Varying a minibinder against a bacterial haloacid dehalogenase

Our target was a bacterial (S)-2-haloacid dehalogenase, an enzyme that removes halogens from small organic acids.

Here is the target sequence: MAKLPLIVFDVNETLLDLETMEPVFARIFGDSNAMRLWFANFIMYSAALTVAGCYVPFTDIGAAVMKMLADTRGIRIDEGDKKELTDKFSTMPPHAEVPAALRKLRAVGFRLFTLTDNLLEVQTRQLTHGGIVDLFERRFSADRVKHHKPSRQAYGYVERELGAKPAEFCLIACHTWDTLGAVAAGWEAALIKRPGNDLLGVGPQPQVVGRDLDDVADQLIRRYGAKA

The starting design was a two-helix minibinder of 83 residues: MSEELRRRKAAVEAQMQPLYERSFELFAQAAEAERRAEASTDGDEIRRLKQRIQDILVELEPVDEQLSALRDQIHAIYAEAAR

This is the structural model for those sequences.
Amino acid sequence: MAKLPLIVFDVNETLLDLETMEPVFARIFGDSNAMRLWFANFIMYSAALTVAGCYVPFTDIGAAVMKMLADTRGIRIDEGDKKELTDKFSTMPPHAEVPAALRKLRAVGFRLFTLTDNLLEVQTRQLTHGGIVDLFERRFSADRVKHHKPSRQAYGYVERELGAKPAEFCLIACHTWDTLGAVAAGWEAALIKRPGNDLLGVGPQPQVVGRDLDDVADQLIRRYGAKA
Amino acid sequence: MSEELRRRKAAVEAQMQPLYERSFELFAQAAEAERRAEASTDGDEIRRLKQRIQDILVELEPVDEQLSALRDQIHAIYAEAAR
């Protein structure tokens, strides 16, 4: 009987529906694409600041990128706008299939964890609001090691905390930069093709690709021979 | 995505959510029946449990079909948004 990997989830967009923030960005920026541009720059600068040795916490980068984009357009973001964005980010609901898919994985014996760039307290608030916080055995934040994903240090932190070798892990994420980071660290990975996310034709590839978490869960159950 | 498309997506997702919950309920029941059948030495009990698993699989068919149709609608919404 195959040994089950430790399943580690990315949170933002992977589990929680980031698109629920789009209307707020569209109103502030007058551009329906502003949220996606913001998120792409947010991730790029998180990685850039880590690589440059100039670590900044995730929430500070998010706010700074939003201000940078507003400045390029001559838009002023007031305190009410900032509060609305923070509230929306903290209250993104899970995708429709996520709660049931997480319970399915647990029912067949998988142990579930998270690894996010976000602060642990923010992640905890998000998952509590989404009603899924108790489905995770432990929740990890890369802030504890001051290196954003896909740095080796972020994945190594989880390995040390759980006392497990890289080959014992499977990362589930909708972002190819995260799945390739996990595979480069020696983990297995599964990609969820959330809208706007797909495989990158170069670099390390995930072992599983699915349309949503329900599909990925079924593939992982088959792949690892998991039984209730 | 336009406000109209967001509203349509939310409506489809609201229909999907209870179907995913039902699918999990049936999955959990089948998994429990399988565990009990594997642990049993009573041939009549094993036969009853295997029949129950088959009944559950039949009940899952329409749930899976409805979810597939709703996923197609979500895909169509995103395709429309990308035009």
């Amino acid at each position: 009987m195959a040994k089950l990997p430790l399943i580690v989830f990315d949170v933002n967009e992977t589990l929680l529906d980031l698109e629920t923030m789009e209307p707020v960005f569209a109103r502030i920026f007058g551009d329906s694409n502003a949220m996606r541009l913001w998120f792409a720059n947010f991730i790029m600068y998180s990685a850039a600041l880590t690589v440059a040795g100039c670590y900044v916490p995730f929430t500070d980068i998010g706010a700074a990128v939003m201000k940078m984009l507003a400045d390029t357009r001559g838009i002023r973001i007031d305190e009410g706008d900032k509060k609305e964005l923070t509230d929306k980010f903290s209250t993104m609901p899970p995708h429709a299939e996520v709660p049931a898919a997480l319970r399915k994985l647990r029912a067949v014996g998988f142990r579930l964890f998270t690894l996010t760039d976000n602060l642990l307290e923010v992640q905890t608030r998000q998952l509590t609001h989404g009603g899924i916080v108790d489905l995770f055995e432990r929740r990890f934040s890369a802030d504890r090691v001051k290196h954003h994903k896909p740095s080796r240090q972020a994945y190594g932190y989880v390995e040390r905390e759980l006392g497990a070798k890289p080959a014992e892990f499977c990362l589930i994420a909708c972002h190819t930069w995260d799945t390739l980071g996990a595979v480069a660290a020696g983990w297995e990975a599964a990609l969820i093709k959330r809208p706007g996310n797909d495989l990158l034709g170069v670099g390390p590839q995930p072992q599983v690709v699915g349309r949503d978490l329900d599909d990925v869960a079924d593939q992982l159950i088959r792949r690892y021979g998991a039984k209730a | 995505m336009s406000e109209e498309l967001r509203r349509r997506k939310a409506a489809v997702e609201a229909q999907m959510q209870p179907l995913y919950e039902r699918s999990f309920e049936l999955f959990a029941q089948a998994a429990e029946a399988e565990r009990r059948a594997e642990a049993s030495t009573d041939g009549d009990e094993i036969r009853r449990l295997k029949q129950r698993i088959q009944d559950i699989l039949v009940e899952l068919e329409p749930v899976d079909e409805q979810l597939s149709a709703l996923r197609d609608q979500i895909h169509a919404i995103y395709a429309e948004a990308a035009r």

The site was mostly helical and rich in charge. The target offered basic R103 and K104, an acidic cluster of D212, D214, D215 and D218 next to R211, and small nonpolar surfaces at A96 and P195. Any residue numbered above 83 is the target's. Every structure and change in binding here was computed, and none was measured.

Each trial modified the best design so far, which I'll call the template. We began with F27->T/Y78->I. On the binder's first helix, F27 lay against K104, V108 and I221, while on the second, Y78 rested on target E19 and P195. Predicted affinity increased greatly, and this became the template. T27 kept only K104 and I78 only P195, but binder S23 gained a hydrogen bond to K104 and binder R71 reached D215. Less bulk may have let the helices settle differently.

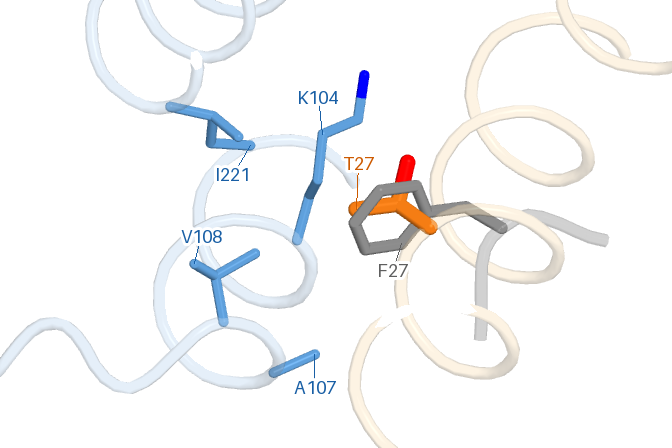
F27->T beside target K104, V108 and I221, with the old side chain gray, the new one orange and target residues blue. Here and below, any dashes link polar atoms that lie close in one sampled model; the text goes by what most predictions agree on, which may be fewer bonds.

Trial 2, R71->Q, replaced a second-helix arginine that formed salt bridges with D212 and D214 and touched R211 and D215. The predicted loss was large, and no reliable bound structure emerged. A shorter, neutral glutamine probably could not satisfy that acidic cluster.

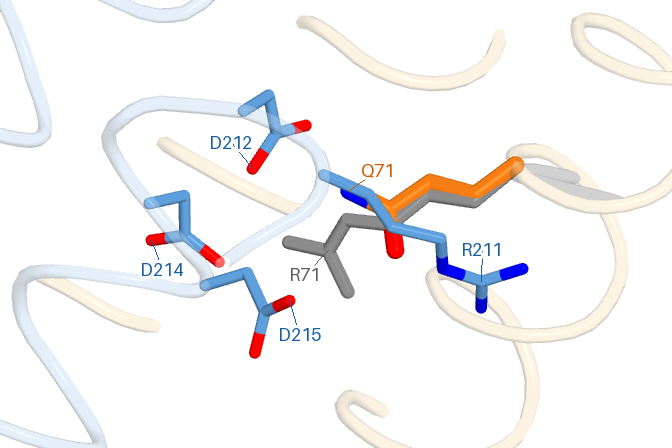
R71->Q laid onto the template's pose, with target R211, D212, D214 and D215.

Next came E21->F/F24->P in the first helix, where E21 paired with R103 and F24 leaned on R103 and K104. This was a far poorer predicted binder, with no dependable placement. Proline may have distorted the helix, though removing the ring or the salt bridge could also have mattered.

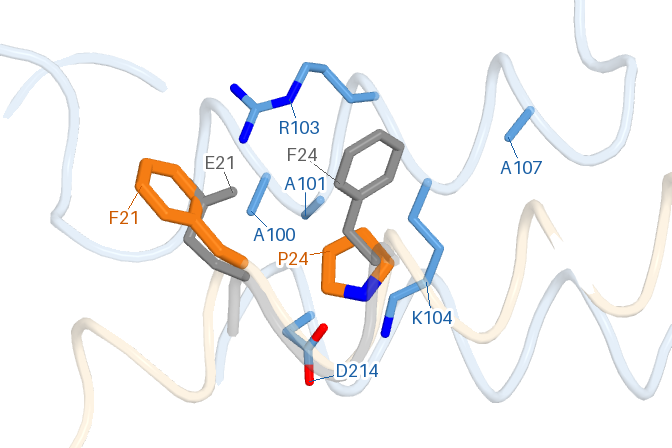
E21->F/F24->P laid onto the template's pose, near target A100, R103 and K104.

Trial 4, Y20->F, removed just a hydroxyl from the first helix. Y20 contacted A96, E97, D212 and D214 and hydrogen-bonded to D212. Predicted affinity decreased sharply, and the binder's position became uncertain. In this template, the hydrogen bond seemed to be an important anchor.

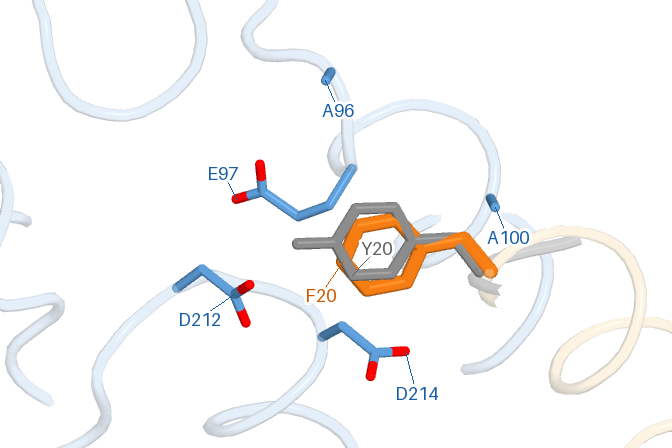
Y20->F laid onto the template's pose, with target A96, E97, D212 and D214.

In trial 5, T27->F restored the original ring where threonine touched only K104. It was predicted to impair binding severely. The ring reached K104, I221 and A228, and binder A30 and E34 met the target's C-terminal tail, so added contact was no guarantee of a better fit. This single mutation suggested that threonine had contributed to the first trial's gain.

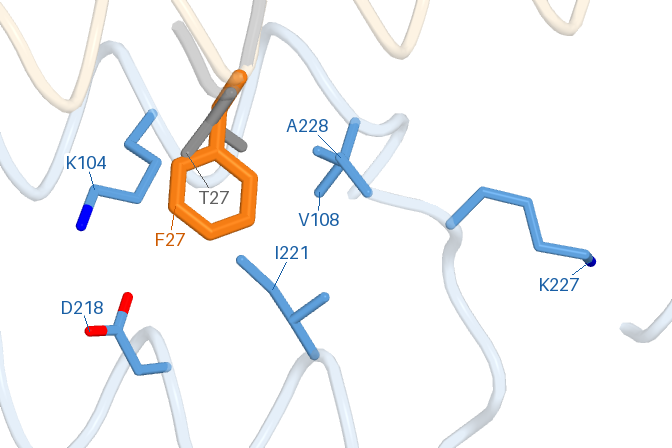
T27->F among target K104, I221, K227 and A228.

Trial 6 was S23->E/V58->A. S23 hydrogen-bonded to K104, while V58, on the second helix, had no lasting contact with the target. A large predicted loss followed. E23 formed a salt bridge with K104 but also sat near D214 and D218. Repulsion may have outweighed the new pairing, although an effect of A58 on the binder's fold could not be excluded.

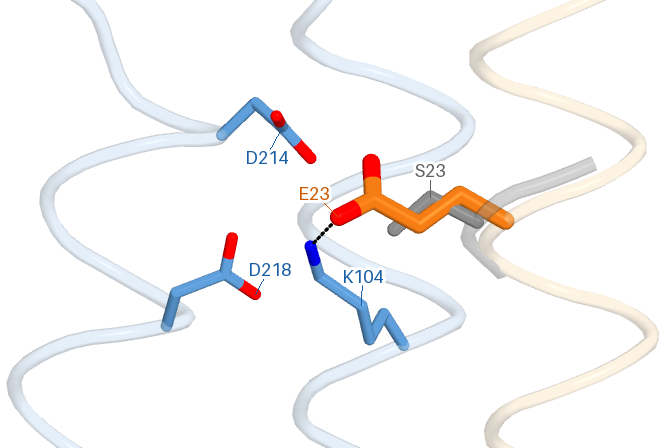
S23->E with target K104, D214 and D218.

Then came Q17->R/Y20->Q, changing a glutamine that grazed A96 and the tyrosine that spanned A96, E97, D212 and D214. The pair was predicted to diminish binding greatly. R17 found no consistent partner, and Q20 kept only E97. Glutamine likely lacked the ring's reach and surface, but it was not tested alone.

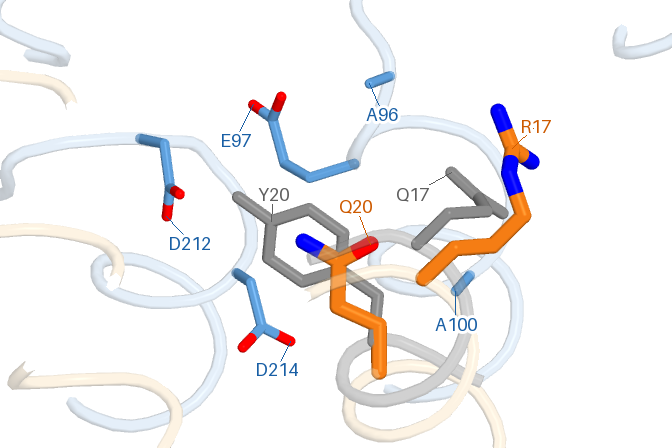
Q17->R/Y20->Q near target A96, E97, D212 and D214.

Trial 8, Y20->F/E21->Y, altered the residues that hydrogen-bonded to D212 and paired with R103. Predicted affinity decreased steeply, leaving no trustworthy pose. Since Y20->F had done the same alone, this told us little about Y21.

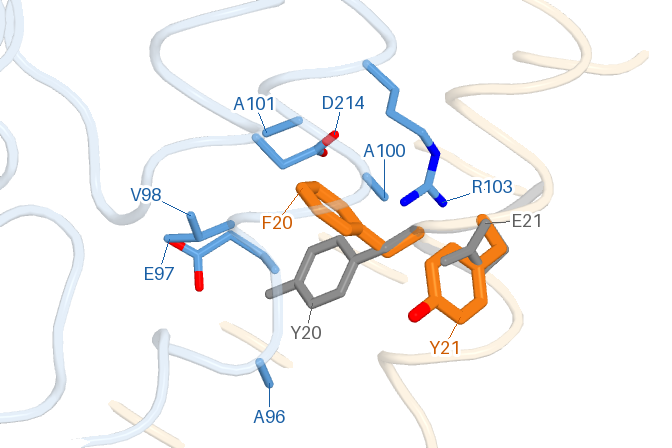
Y20->F/E21->Y laid onto the template's pose, near target A96, E97, R103 and D214.

Trial 9 was Y20->F/S68->E, again removing the hydroxyl that met D212 and also replacing a second-helix serine linked to R211 by a backbone hydrogen bond. This too was a much poorer predicted binder that could not be placed reliably. The missing hydroxyl may have sufficed, and glutamate offered no rescue.

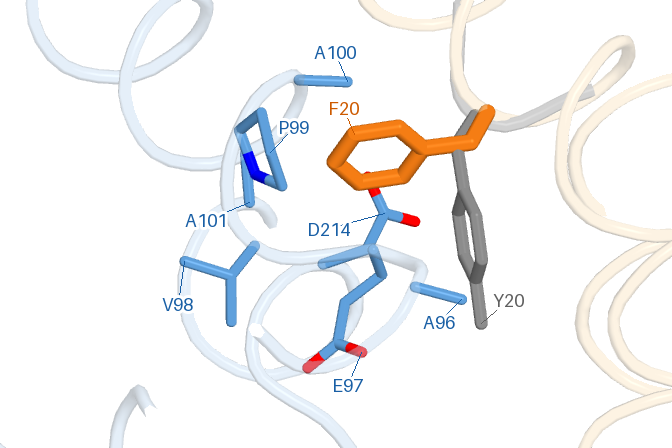
Y20->F laid onto the template's pose, beside target A96, E97, A100 and D214.

With F24->D, trial 10 put a short acid in place of the ring lying against R103 and K104. The result was a large predicted loss and an unresolved binding mode. Although both neighbors were positive, their long hydrocarbon stems apparently favored a nonpolar partner here.

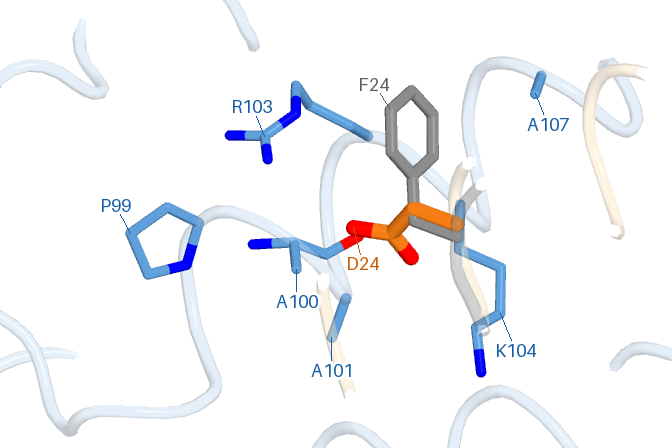
F24->D laid onto the template's pose, with target A100, R103 and K104.

Trial 11 was A31->Y/S68->R. A31, on the first helix, brushed A107 and V108, and S68 had its backbone hydrogen bond with R211. The mutations were predicted to impair binding strongly, and no convincing complex formed. Tyrosine may have crowded the interface, or arginine may have been repelled by R211.

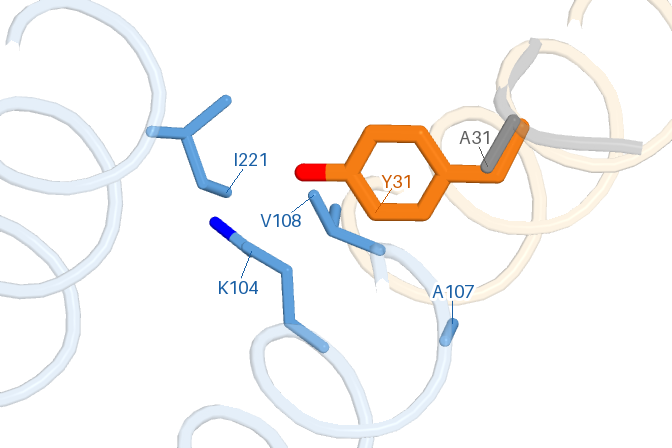
A31->Y laid onto the template's pose, near target A107, V108 and I221.

Trial 12, L67->K, changed a second-helix leucine in only glancing contact with D214. It was predicted to boost binding, and the variant became the template. K67 formed salt bridges with D214 and D218, which plausibly outweighed its closeness to the positive K104. Meanwhile binder E13 met A96, and Y20 lost both its A96 contact and its hydrogen bond to D212.

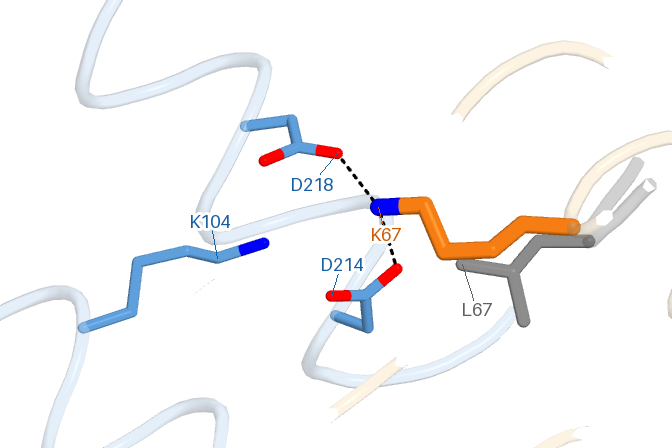
L67->K with target K104, D214 and D218.

Next was E38->W/R71->H. E38, on the first helix, hydrogen-bonded to the backbone of target M1, and R71 still bridged D212 and D214. Predicted affinity decreased greatly, with no clear pose to inspect. Histidine, short and mostly neutral, was probably a poor substitute for arginine, though tryptophan may have contributed.

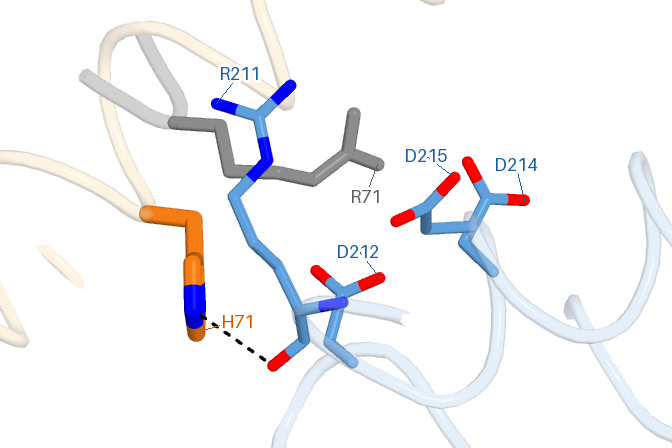
R71->H beside target R211, D212, D214 and D215.

In trial 14, A28->D/I78->M replaced a first-helix alanine that skimmed A107 and the isoleucine resting on P195. It gave a far poorer predicted binder. D28 contacted A107, M78 retained P195, and binder H75 reached R211, so the contacts did not explain the result. Placing a charge against nonpolar A107 was one possible cost.

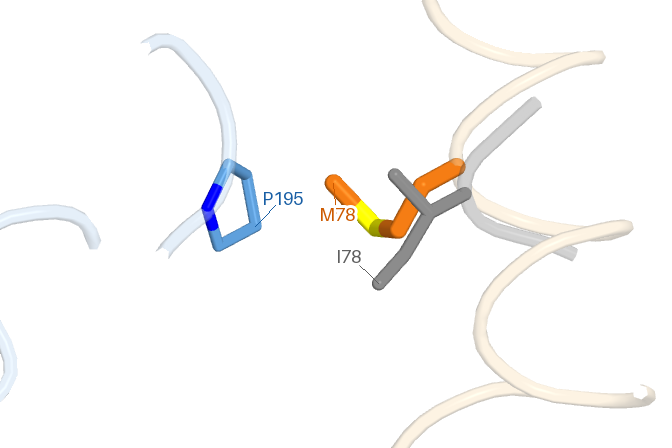
I78->M next to target P195.

Trial 15, E21->Y/F24->Q, returned to the acid paired with R103 and the ring against R103 and K104. The predicted loss was again large. Y21 held no stable contact, Q24 touched A100 and R103 but not K104, and the distant I78 left P195. A weaker hold on this target helix may have shifted the whole binder.

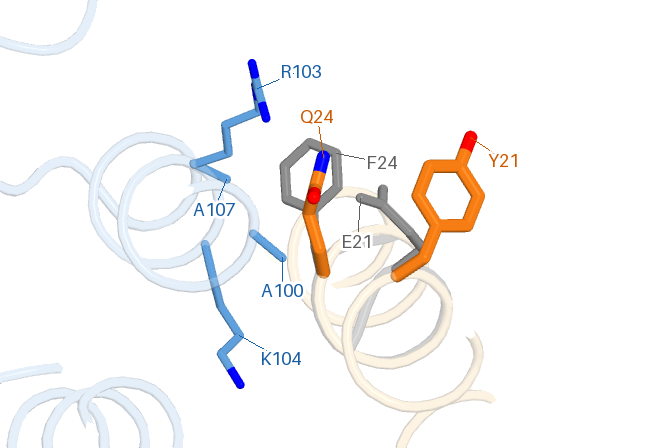
E21->Y/F24->Q near target A100, R103 and K104.

Trial 16 repeated R71->Q, with K67 now sharing the acidic cluster where R71 paired with D212 and D214. It was predicted to diminish binding sharply. This time a pose remained, and Y20 regained its hydrogen bond, but Q71 touched only R211. The lysine apparently could not stand in for the arginine.

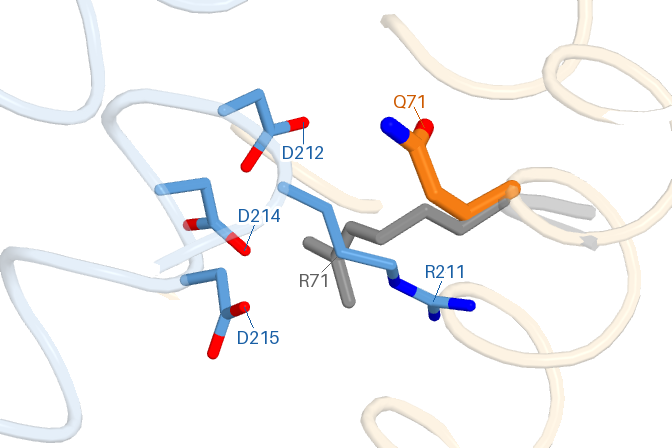
R71->Q among target R211, D212, D214 and D215.

Trial 17 was Y20->F/I78->Y. In this template Y20 lay against E97 and D214, and I78 against P195. The pair was predicted to improve binding and was kept. F20 contacted A96, E97 and D214, while Y78 rested on target E19 and P195 and hydrogen-bonded to E19. Why was phenylalanine tolerated now? Perhaps, with K67 gripping the acidic cluster and the hydrogen bond to D212 already gone, the hydroxyl had become dispensable. The gain could not be assigned to either mutation alone.

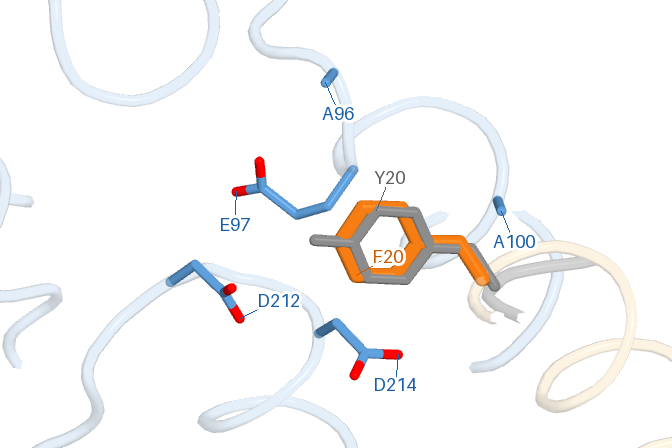
Y20->F with target A96, E97, D212 and D214.

That variant was the best overall, and a far better predicted binder than the start. With position 78 back to tyrosine, its net mutations were Y20->F/F27->T/L67->K.

Here is its sequence: MSEELRRRKAAVEAQMQPLFERSFELTAQAAEAERRAEASTDGDEIRRLKQRIQDILVELEPVDEQKSALRDQIHAIYAEAAR

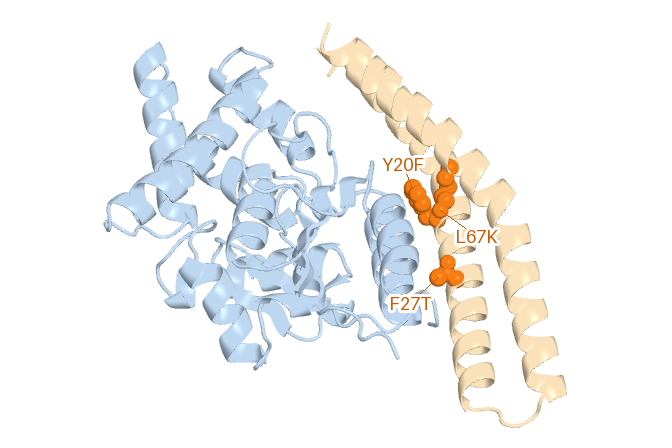
The whole final complex, with the target pale blue, the binder pale orange and side chains that differ from the start as orange spheres.

So what did this target want from a binder? The predictions favored long, positive side chains facing its acidic cluster, with arginine at 71 for D212 and D214 and lysine at 67 for D214 and D218. They favored phenylalanine at 24 against R103 and K104, and an aromatic ring at 20, whose hydroxyl mattered while it bonded to D212. Small polar residues at 23 and 27 suited K104. The best design also had glutamate at 21 for R103 and tyrosine at 78 for target E19 and P195, though neither position was tested alone.

The predictions argued against a bulky ring at 27, an acid at 24 and a neutral residue at 71. Less certainly, because these came in paired mutations, they also disfavored acids at 23 and 28, bulk at 31 and proline within the first helix.